Engineer: The site on this sensor histidine kinase from Kordia poses a mixed problem. Its helices offer a greasy, aromatic surface, but lysines and arginines sit among and around it, and a neighbouring strand adds more positive charge. A binder has to bury the first without stranding the second. Here are the sequences.
Target: MENTNTEEQLRSKKKWLAFLVSATKKYRLLTYIPIAVLSVSAYSLRLKNEGLVERVGRLETMNNALISNMILYNRNFETFPMPVFQKLKRGNRFIAQYFNPAYVAMMGHNFDYDRYRYIGKTDYEYYPKHIADLYYNYDVSVAFTGTPMNIKVAITDSLGNPLKVKVMKWRHIRDRDTLVYGMILLDQPM
Starting binder: SYAEFEEEMANLFMQLMMAVGNGAPLMEIHKILMKMAKVLHKELMSDLRKLEAKGKSPQTMKNIKEIEDMIKENEEAMAETKKQMKVVAAQ

Here is the predicted structure of the unmutated complex.
Amino acid sequence: MENTNTEEQLRSKKKWLAFLVSATKKYRLLTYIPIAVLSVSAYSLRLKNEGLVERVGRLETMNNALISNMILYNRNFETFPMPVFQKLKRGNRFIAQYFNPAYVAMMGHNFDYDRYRYIGKTDYEYYPKHIADLYYNYDVSVAFTGTPMNIKVAITDSLGNPLKVKVMKWRHIRDRDTLVYGMILLDQPM
Amino acid sequence: SYAEFEEEMANLFMQLMMAVGNGAPLMEIHKILMKMAKVLHKELMSDLRKLEAKGKSPQTMKNIKEIEDMIKENEEAMAETKKQMKVVAAQ
Repeated sequence: MENTNTEEQLRSKKKWLAFLVSATKKYRLLTYIPIAVLSVSAYSLRLKNEGLVERVGRLETMNNALISNMILYNRNFETFPMPVFQKLKRGNRFIAQYFNPAYVAMMGHNFDYDRYRYIGKTDYEYYPKHIADLYYNYDVSVAFTGTPMNIKVAITDSLGNPLKVKVMKWRHIRDRDTLVYGMILLDQPM
Repeated sequence: SYAEFEEEMANLFMQLMMAVGNGAPLMEIHKILMKMAKVLHKELMSDLRKLEAKGKSPQTMKNIKEIEDMIKENEEAMAETKKQMKVVAAQ
């Protein structure tokens, strides 16, 4: 048990490291592109500086927004080490949109490890009413306030054992949609 | 402790995702990445100290090497992020 826990922790740390390395590589390119553009432009157009400075400023603003969306907004959580889920707020309902593999590994016993069975459904279709009410109230709070939440809950793991976890929830506004994300951590003192 | 490490990393990851979703400047994104790398560095250094206290069995020495390699890779990422922050600040 102690060795298994340590191996899982090391595996998680390796996945965090891989994420940081990957992010650094992606942002390296996006950081240096504006300098390359400025250097070439400055060499070629140094006598007409006013128009160039304004155009570069607009390009940097567009590039930052595009880069942010391209790298992380379109980023697939499939390889992310922590369980992640995404819900779409539709009126008074929070509809499951996505579960990553880490979530399926932890919670998949509730849906025969077929994450597509949950897609398009609410918590009320899977949990007892009192549990679903609790999750709904948290989802409403995050969606309304935009303030992230840390929530301690008890779940049943794949072996039927009770497991205390922390669920971190946050809001993301995409166009006209409100998305509620959640990430699950083990709630254990070390 | 590992629980504190995991909570801190998850918190910073959430901040990163919110920053990206809100279109935050590259400097803010780099700062969050640097904080995450520092949290990981602290945890790996703690792991190394615990392993060094166990003596010099072949398995312990192998585990030390693995952690040292991870620390080196993380330090390289931190150095690169710091260089990128200098570039962004100069703009």
How does the starting binder meet that surface?

Analyst: It is a three-helix minibinder. On helix 1, F13 sits among the target's W16, F19, F77, F80 and M183, while E7 forms a salt bridge with K166. On helix 2, E43 and D47 pair with the target's K13. Helix 3 runs along the target's first helix, with E66 paired to K14. Everything we discuss, structures and gains, losses or standstills alike, is a computed estimate, not a measurement.

Engineer: Start with the mutant V20T/N63Y. V20, on helix 1, only grazes the target's Y27, N69 and Y73, and N63, on helix 3, has no steady contact. What happens?

Analyst: It is predicted to bind far better than the starting design, so both mutations carry forward into the new parent. T20 hydrogen-bonds to Y27 and rests against Y27 and Y73, while Y63 lies against L10. Probably the parent underused both spots, though the pair was tested together and neither mutation can claim the gain.

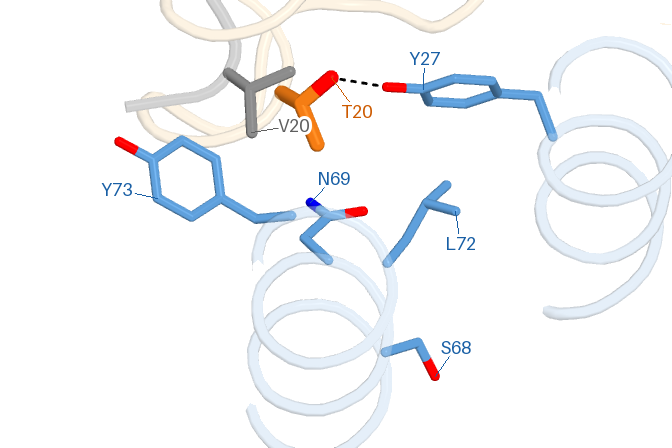
Close-up of V20T, with the old side chain gray, the new one orange, and target residues including Y27, N69 and Y73 blue. Each close-up shows one of several predicted models, with close polar atoms joined by dashes; the text goes by what most predictions agree on, which may be fewer bonds.

Engineer: Next, L33M/T81N. L33, on helix 2, touches the target's Y27; T81, on helix 3, lightly meets T24.

Analyst: This mutant ranks worse, and the parent stays. M33 reaches both A23 and Y27, and N81 meets T24 as lightly as before. Elsewhere, L40 loses its contact with L20, but L26 gains one with Y27. The contacts don't clearly explain the drop.

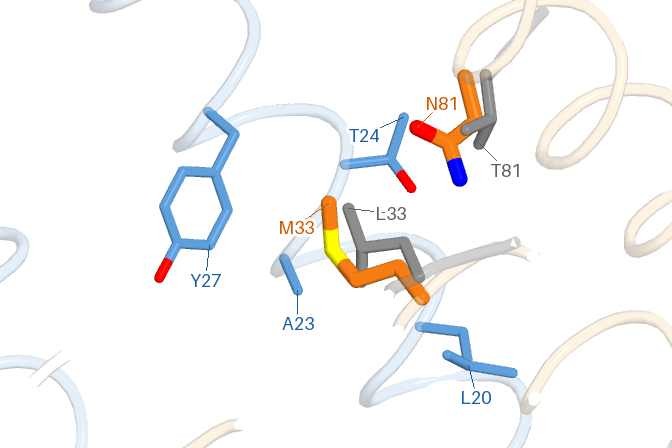
Close-up of L33M and T81N, with target residues L20, A23, T24 and Y27.

Engineer: And G21D/M36Y? G21, at the end of helix 1, lies loosely near the target's Y73 and H172. M36, on helix 2, covers W16, F19 and L20.

Analyst: The prediction puts it behind the parent, which is kept. Yet D21 gains a salt bridge with R174, and the Y36 side chain hydrogen-bonds to the backbone of W16 while still covering the same three residues. Meanwhile F13 loses W16 and L33 loses Y27. Perhaps the new polar contacts don't repay that lost nonpolar packing.

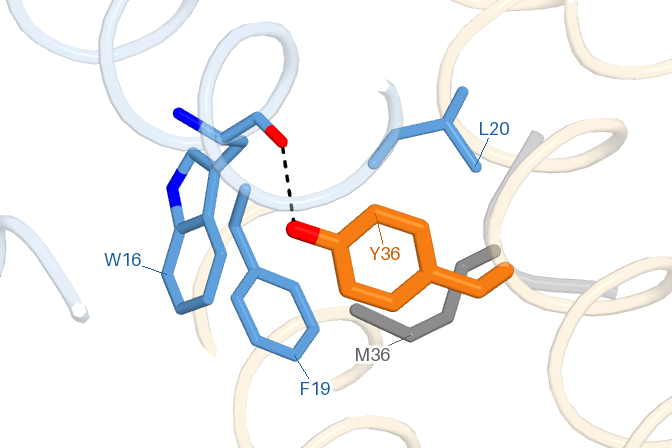
Close-up of M36Y, with target residues W16, F19 and L20.

Engineer: Four mutations now: F5W/E6M/E66D/Q84M. F5 covers the target's K13 and W16. E6 touches L185 and L186, with its side chain hydrogen-bonded to the L186 backbone. E66 pairs with K14, and Q84 contacts R28 and hydrogen-bonds to T31.

Analyst: Together they are predicted to be advantageous, and all four enter the parent. W5 keeps both of F5's contacts, M6 lies against W16, M82 and L185, and D66 keeps the K14 salt bridge. M84 covers R28, T31 and Y32. A likely factor is that methionine suits nonpolar neighbours better than a charged side chain does, but the individual shares are unknown.

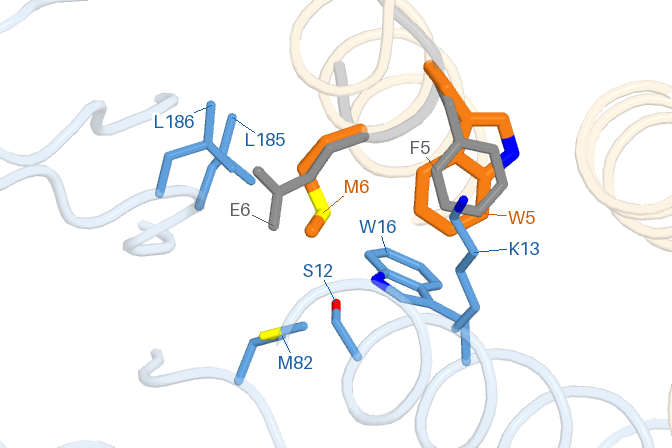
Close-up of E6M and F5W, with target residues including K13, W16, M82 and L185.

Engineer: What about E43R/Y63H? E43 holds a salt bridge with the target's K13. The Y63 side chain hydrogen-bonds to the N3 backbone and touches T6 and L10.

Analyst: It ranks far worse, so the parent stands. The modelled complex is too uncertain for new contacts to be read. Arginine at 43 would put like charge near K13, a plausible cause, but the histidine arrives at the same time.

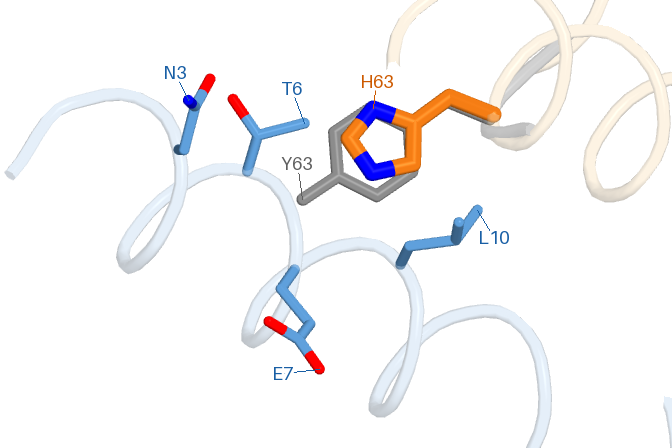
Close-up of Y63H laid onto the earlier design's pose, with target residues N3, T6, E7 and L10.

Engineer: Then N11T/A37Y/L40W/D47W. N11 brushes the target's M168 and A37 brushes L20. L40 lies against L17, and D47 forms a salt bridge with K13.

Analyst: The set is predicted to be strongly damaging, and the parent is unchanged, even though contacts multiply. The Y37 side chain hydrogen-bonds to T24 and to the backbone of L20 and V21. W40 covers K13, W16, L17 and L20, and W47 meets T6, Q9 and K13. T11 changes little. But D47's salt bridge is gone, and Y2 and W5 both lose K13. Losing that charge pairing may contribute.

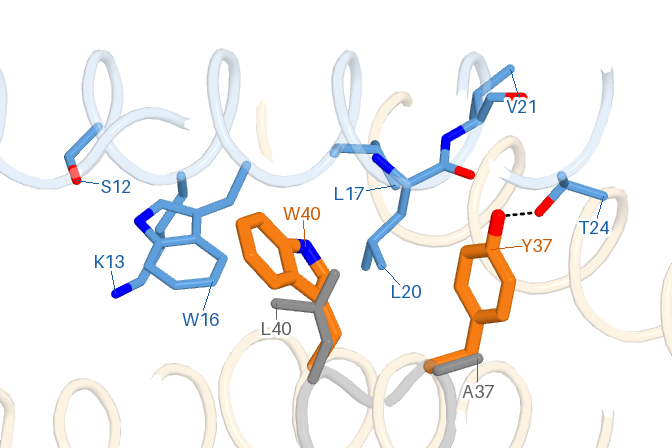
Close-up of L40W and A37Y, with target residues including K13, W16, L17, L20 and T24.

Engineer: Consider Y2D/E7D/E43R/Q91M. Y2 touches the target's Q9, K13 and L186 and hydrogen-bonds to S12. E7 pairs with K166, E43 with K13, and Q91 rests on I35.

Analyst: This one falls far behind in the prediction and is dropped. Again the pose is too unsure to assign contacts. Reversing the charge at 43, opposite K13, is a reasonable suspect, but four simultaneous mutations leave the cause open.

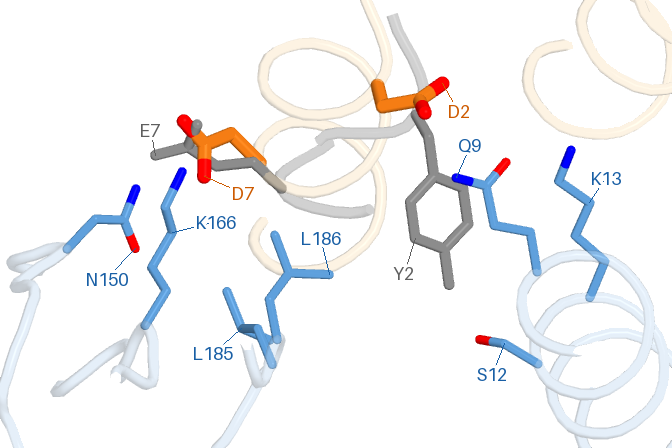
Close-up of Y2D and E7D laid onto the earlier design's pose, with target residues including S12, K13, K166 and L186.

Engineer: M17Q/E43R is a smaller set. M17 sits against the target's N76 and F77, and E43 still pairs with K13.

Analyst: It is predicted to destabilize the complex severely, so the parent remains. No contacts can be assigned reliably. Glutamine is a more polar neighbour for F77 than methionine, and R43 again brings positive charge towards K13; either could matter.

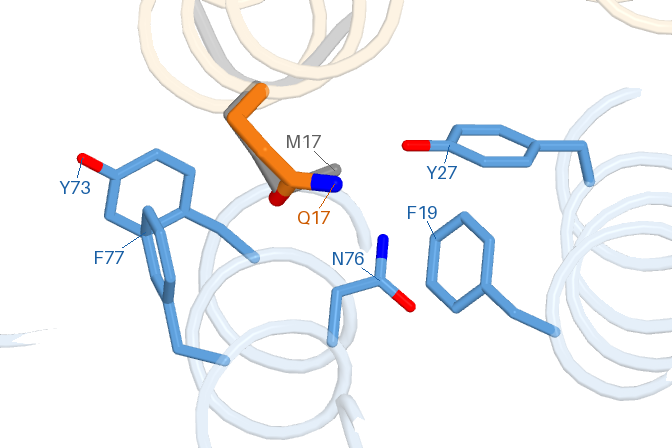
Close-up of M17Q laid onto the earlier design's pose, with target residues F19, Y27, Y73, N76 and F77.

Engineer: How about L16E/I29E? L16 contacts the target's F19 and Y27, and I29 also contacts Y27.

Analyst: The mutant ranks far worse and is not adopted. Its placement is unreliable, so there are no new contacts to describe. The likely reason is that two negative charges replace nonpolar side chains beside aromatic rings, where they would be poorly accommodated.

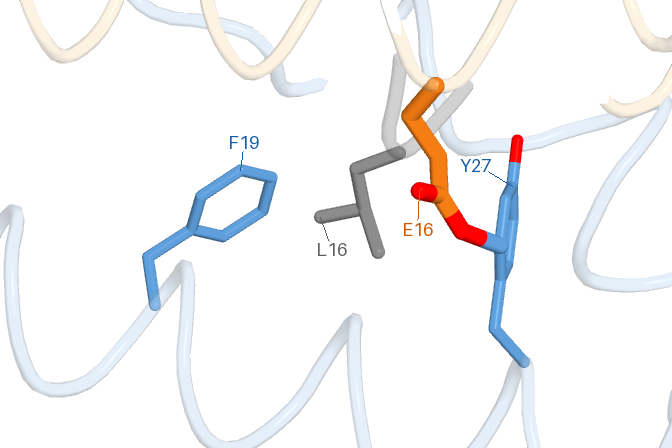
Close-up of L16E, with target residues F19 and Y27.

Engineer: F13Y/E43A keeps an aromatic ring at 13. F13 touches the target's W16, F19, F77, F80 and M183, and E43 pairs with K13.

Analyst: The pair is predicted to bind far worse, and the parent holds. Y13 keeps all five contacts, whereas A43 only grazes K13 and has no salt bridge. Y2 also loses K13 and its hydrogen bond to S12. The missing charge pair is a plausible contributor, though the added hydroxyl at 13 can't be cleared.

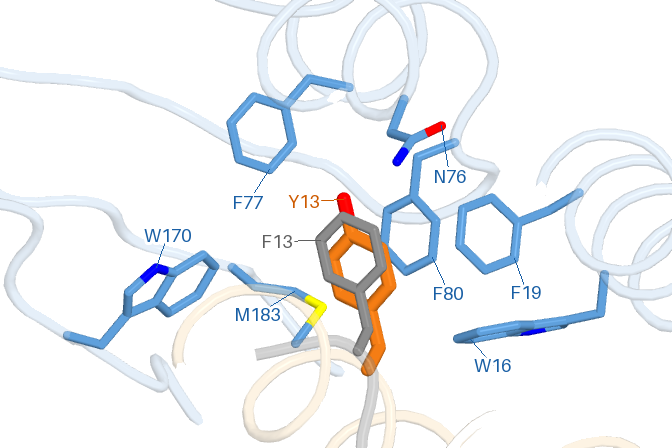
Close-up of F13Y, with target residues including W16, F19, F77, F80 and M183.

Engineer: Now Y2D/M84Q. Y2 touches the target's Q9, K13 and L186 and hydrogen-bonds to S12; M84 covers R28, T31 and Y32.

Analyst: It comes out far behind, leaving the parent in place. D2 keeps only a faint contact with Q9. Q84 does well on paper, hydrogen-bonding through its side chain to T31 and to the backbone of T24 and R28. M6 also loses W16. An aspartate is too small to replace tyrosine's broad contact, which probably hurts, but the reversal at 84 may share the blame.

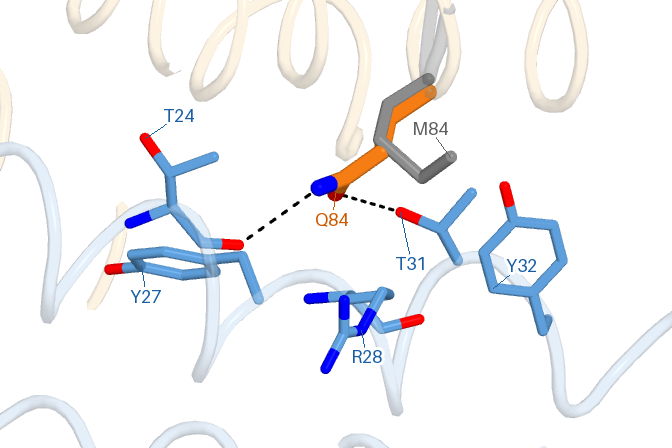
Close-up of M84Q, with target residues T24, Y27, R28, T31 and Y32.

Engineer: A3E/M6Q adds polarity to helix 1. A3 grazes the target's L186, and M6 touches W16, M82 and L185.

Analyst: It is predicted to be tolerated, ranking about level with the parent, which is retained. E3 forms salt bridges with K152 and K166 but sits near D187, which carries the same charge. Q6 hydrogen-bonds to S12 and keeps L185, losing W16 and M82. Gains and losses may roughly cancel.

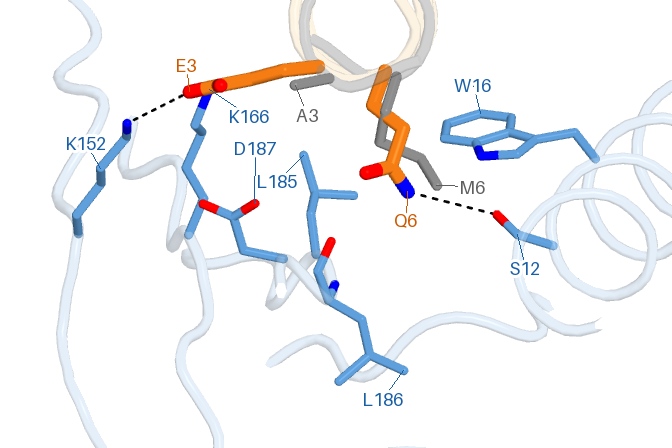
Close-up of M6Q and A3E, with target residues including S12, W16, K152, K166 and D187.

Engineer: E7Q/E80D trims one charge and shortens another side chain. E7 pairs with the target's K166; E80 touches T24 and pairs with R28.

Analyst: The mutant is predicted to stabilize the complex relative to the parent, and both mutations carry forward. Q7 hydrogen-bonds to N150 and K166, while D80 keeps both of E80's contacts. A neutral amide may suit this mixed polar spot better than a full charge, but the two mutations aren't separated.

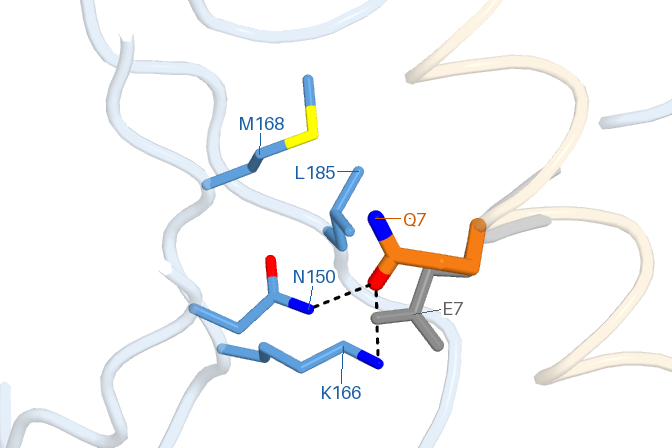
Close-up of E7Q, with target residues N150, K166, M168 and L185.

Engineer: From that parent, Y2W/Q7F/L40P/Y63Q. Y2 contacts the target's Q9 and K13 and hydrogen-bonds to S12. Q7 hydrogen-bonds to N150 and K166, L40 touches L17, and Y63 touches T6 and L10.

Analyst: The prediction is far worse, and the parent stays. The pose is too doubtful to interpret contact by contact. Phenylalanine can't replace Q7's side-chain hydrogen bonds, which may be part of the problem, but nothing isolates it from the other three.

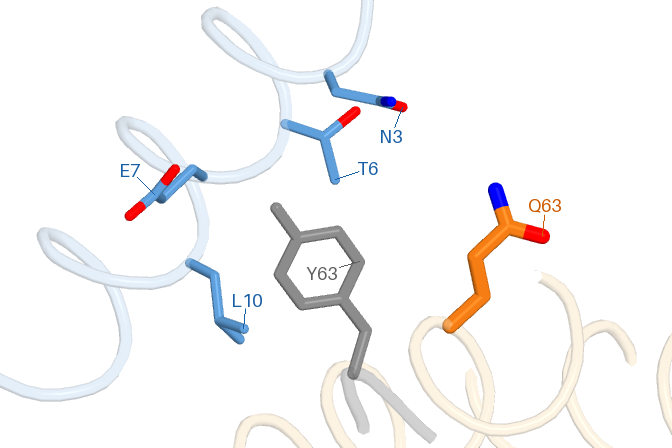
Close-up of Y63Q laid onto the earlier design's pose, with target residues N3, T6, E7 and L10.

Engineer: And Y2G/Q7L, which changes two of the same positions, with the same starting contacts?

Analyst: It ranks worse, though not by the widest margins seen here, and the parent is kept. G2 has no steady contact, and L7 gains L185 but loses the hydrogen bonds to N150 and K166. M6 loses W16 as well. Removing polar and aromatic contacts together probably costs more than one leucine contact returns.

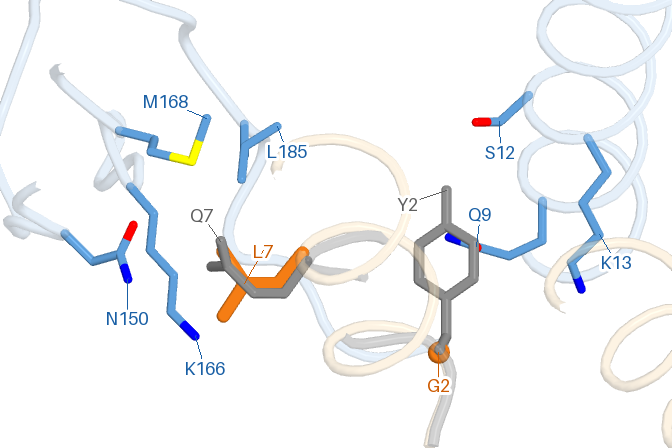
Close-up of Q7L and Y2G, with target residues including S12, K13, N150, K166 and L185.

Engineer: Finally, D66E/D80G. D66 touches and pairs with the target's K14; D80 touches T24 and pairs with R28.

Analyst: It is predicted to be nearly neutral, so the parent is left as it is. E66 keeps the K14 salt bridge, while G80 only grazes R28. The salt bridge at 80 may therefore add little, unless the change at 66 masks its loss.

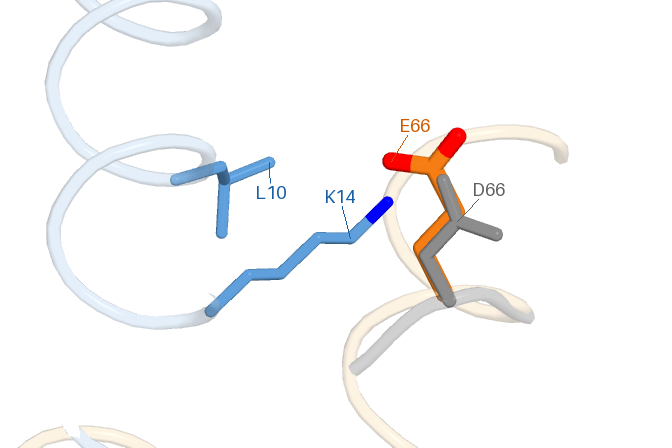
Close-up of D66E, with target residues L10 and K14.

Engineer: So which design finishes on top?

Analyst: The parent from E7Q/E80D, carrying V20T, N63Y, F5W, E6M, E66D, Q84M, E7Q and E80D. It is predicted to bind far better than the starting design; whether it binds in reality is unknown.
Final binder: SYAEWMQEMANLFMQLMMATGNGAPLMEIHKILMKMAKVLHKELMSDLRKLEAKGKSPQTMKYIKDIEDMIKENEEAMADTKKMMKVVAAQ

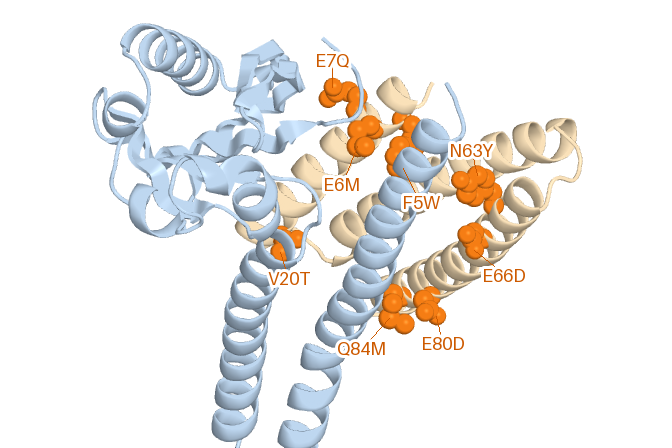
The whole final complex, target pale blue and binder pale orange, with the side chains that differ from the start shown as orange spheres.

Engineer: What does this target want from a binder?

Analyst: The predictions favor a nonpolar core on helices 1 and 2. F13 sits among W16, F19, F77, F80 and M183, M17 meets F77, and L16 and I29 meet Y27. Glutamates at 16 and 29 together rank far worse, so charge there is best avoided.

Around that core, acids should answer the lysines. E43 and D47 face K13, and every mutant that changes either one ranks far worse, though always alongside other mutations. Arginine at 43 looks especially unwise. At 66, either acid keeps the K14 pairing. Position 80 seems less demanding, since glycine there, alongside D66E, is about neutral.

The edges want more specific side chains. Y2 combines ring contact with a hydrogen bond to S12, and sets replacing it with aspartate, glycine or tryptophan all rank worse. At 7, the predictions favor glutamine, which hydrogen-bonds to N150 and K166, over the nonpolar side chains tried. Threonine at 20 and tyrosine at 63 arrive together in a large gain, and sets that replace Y63 fare badly. Methionine fits at 6 and 84, though glutamine at 6 is tolerated beside A3E.

The broader caution is that extra contacts alone don't predict a better rank: the tryptophans at 40 and 47 add plenty, and their set still falls far behind.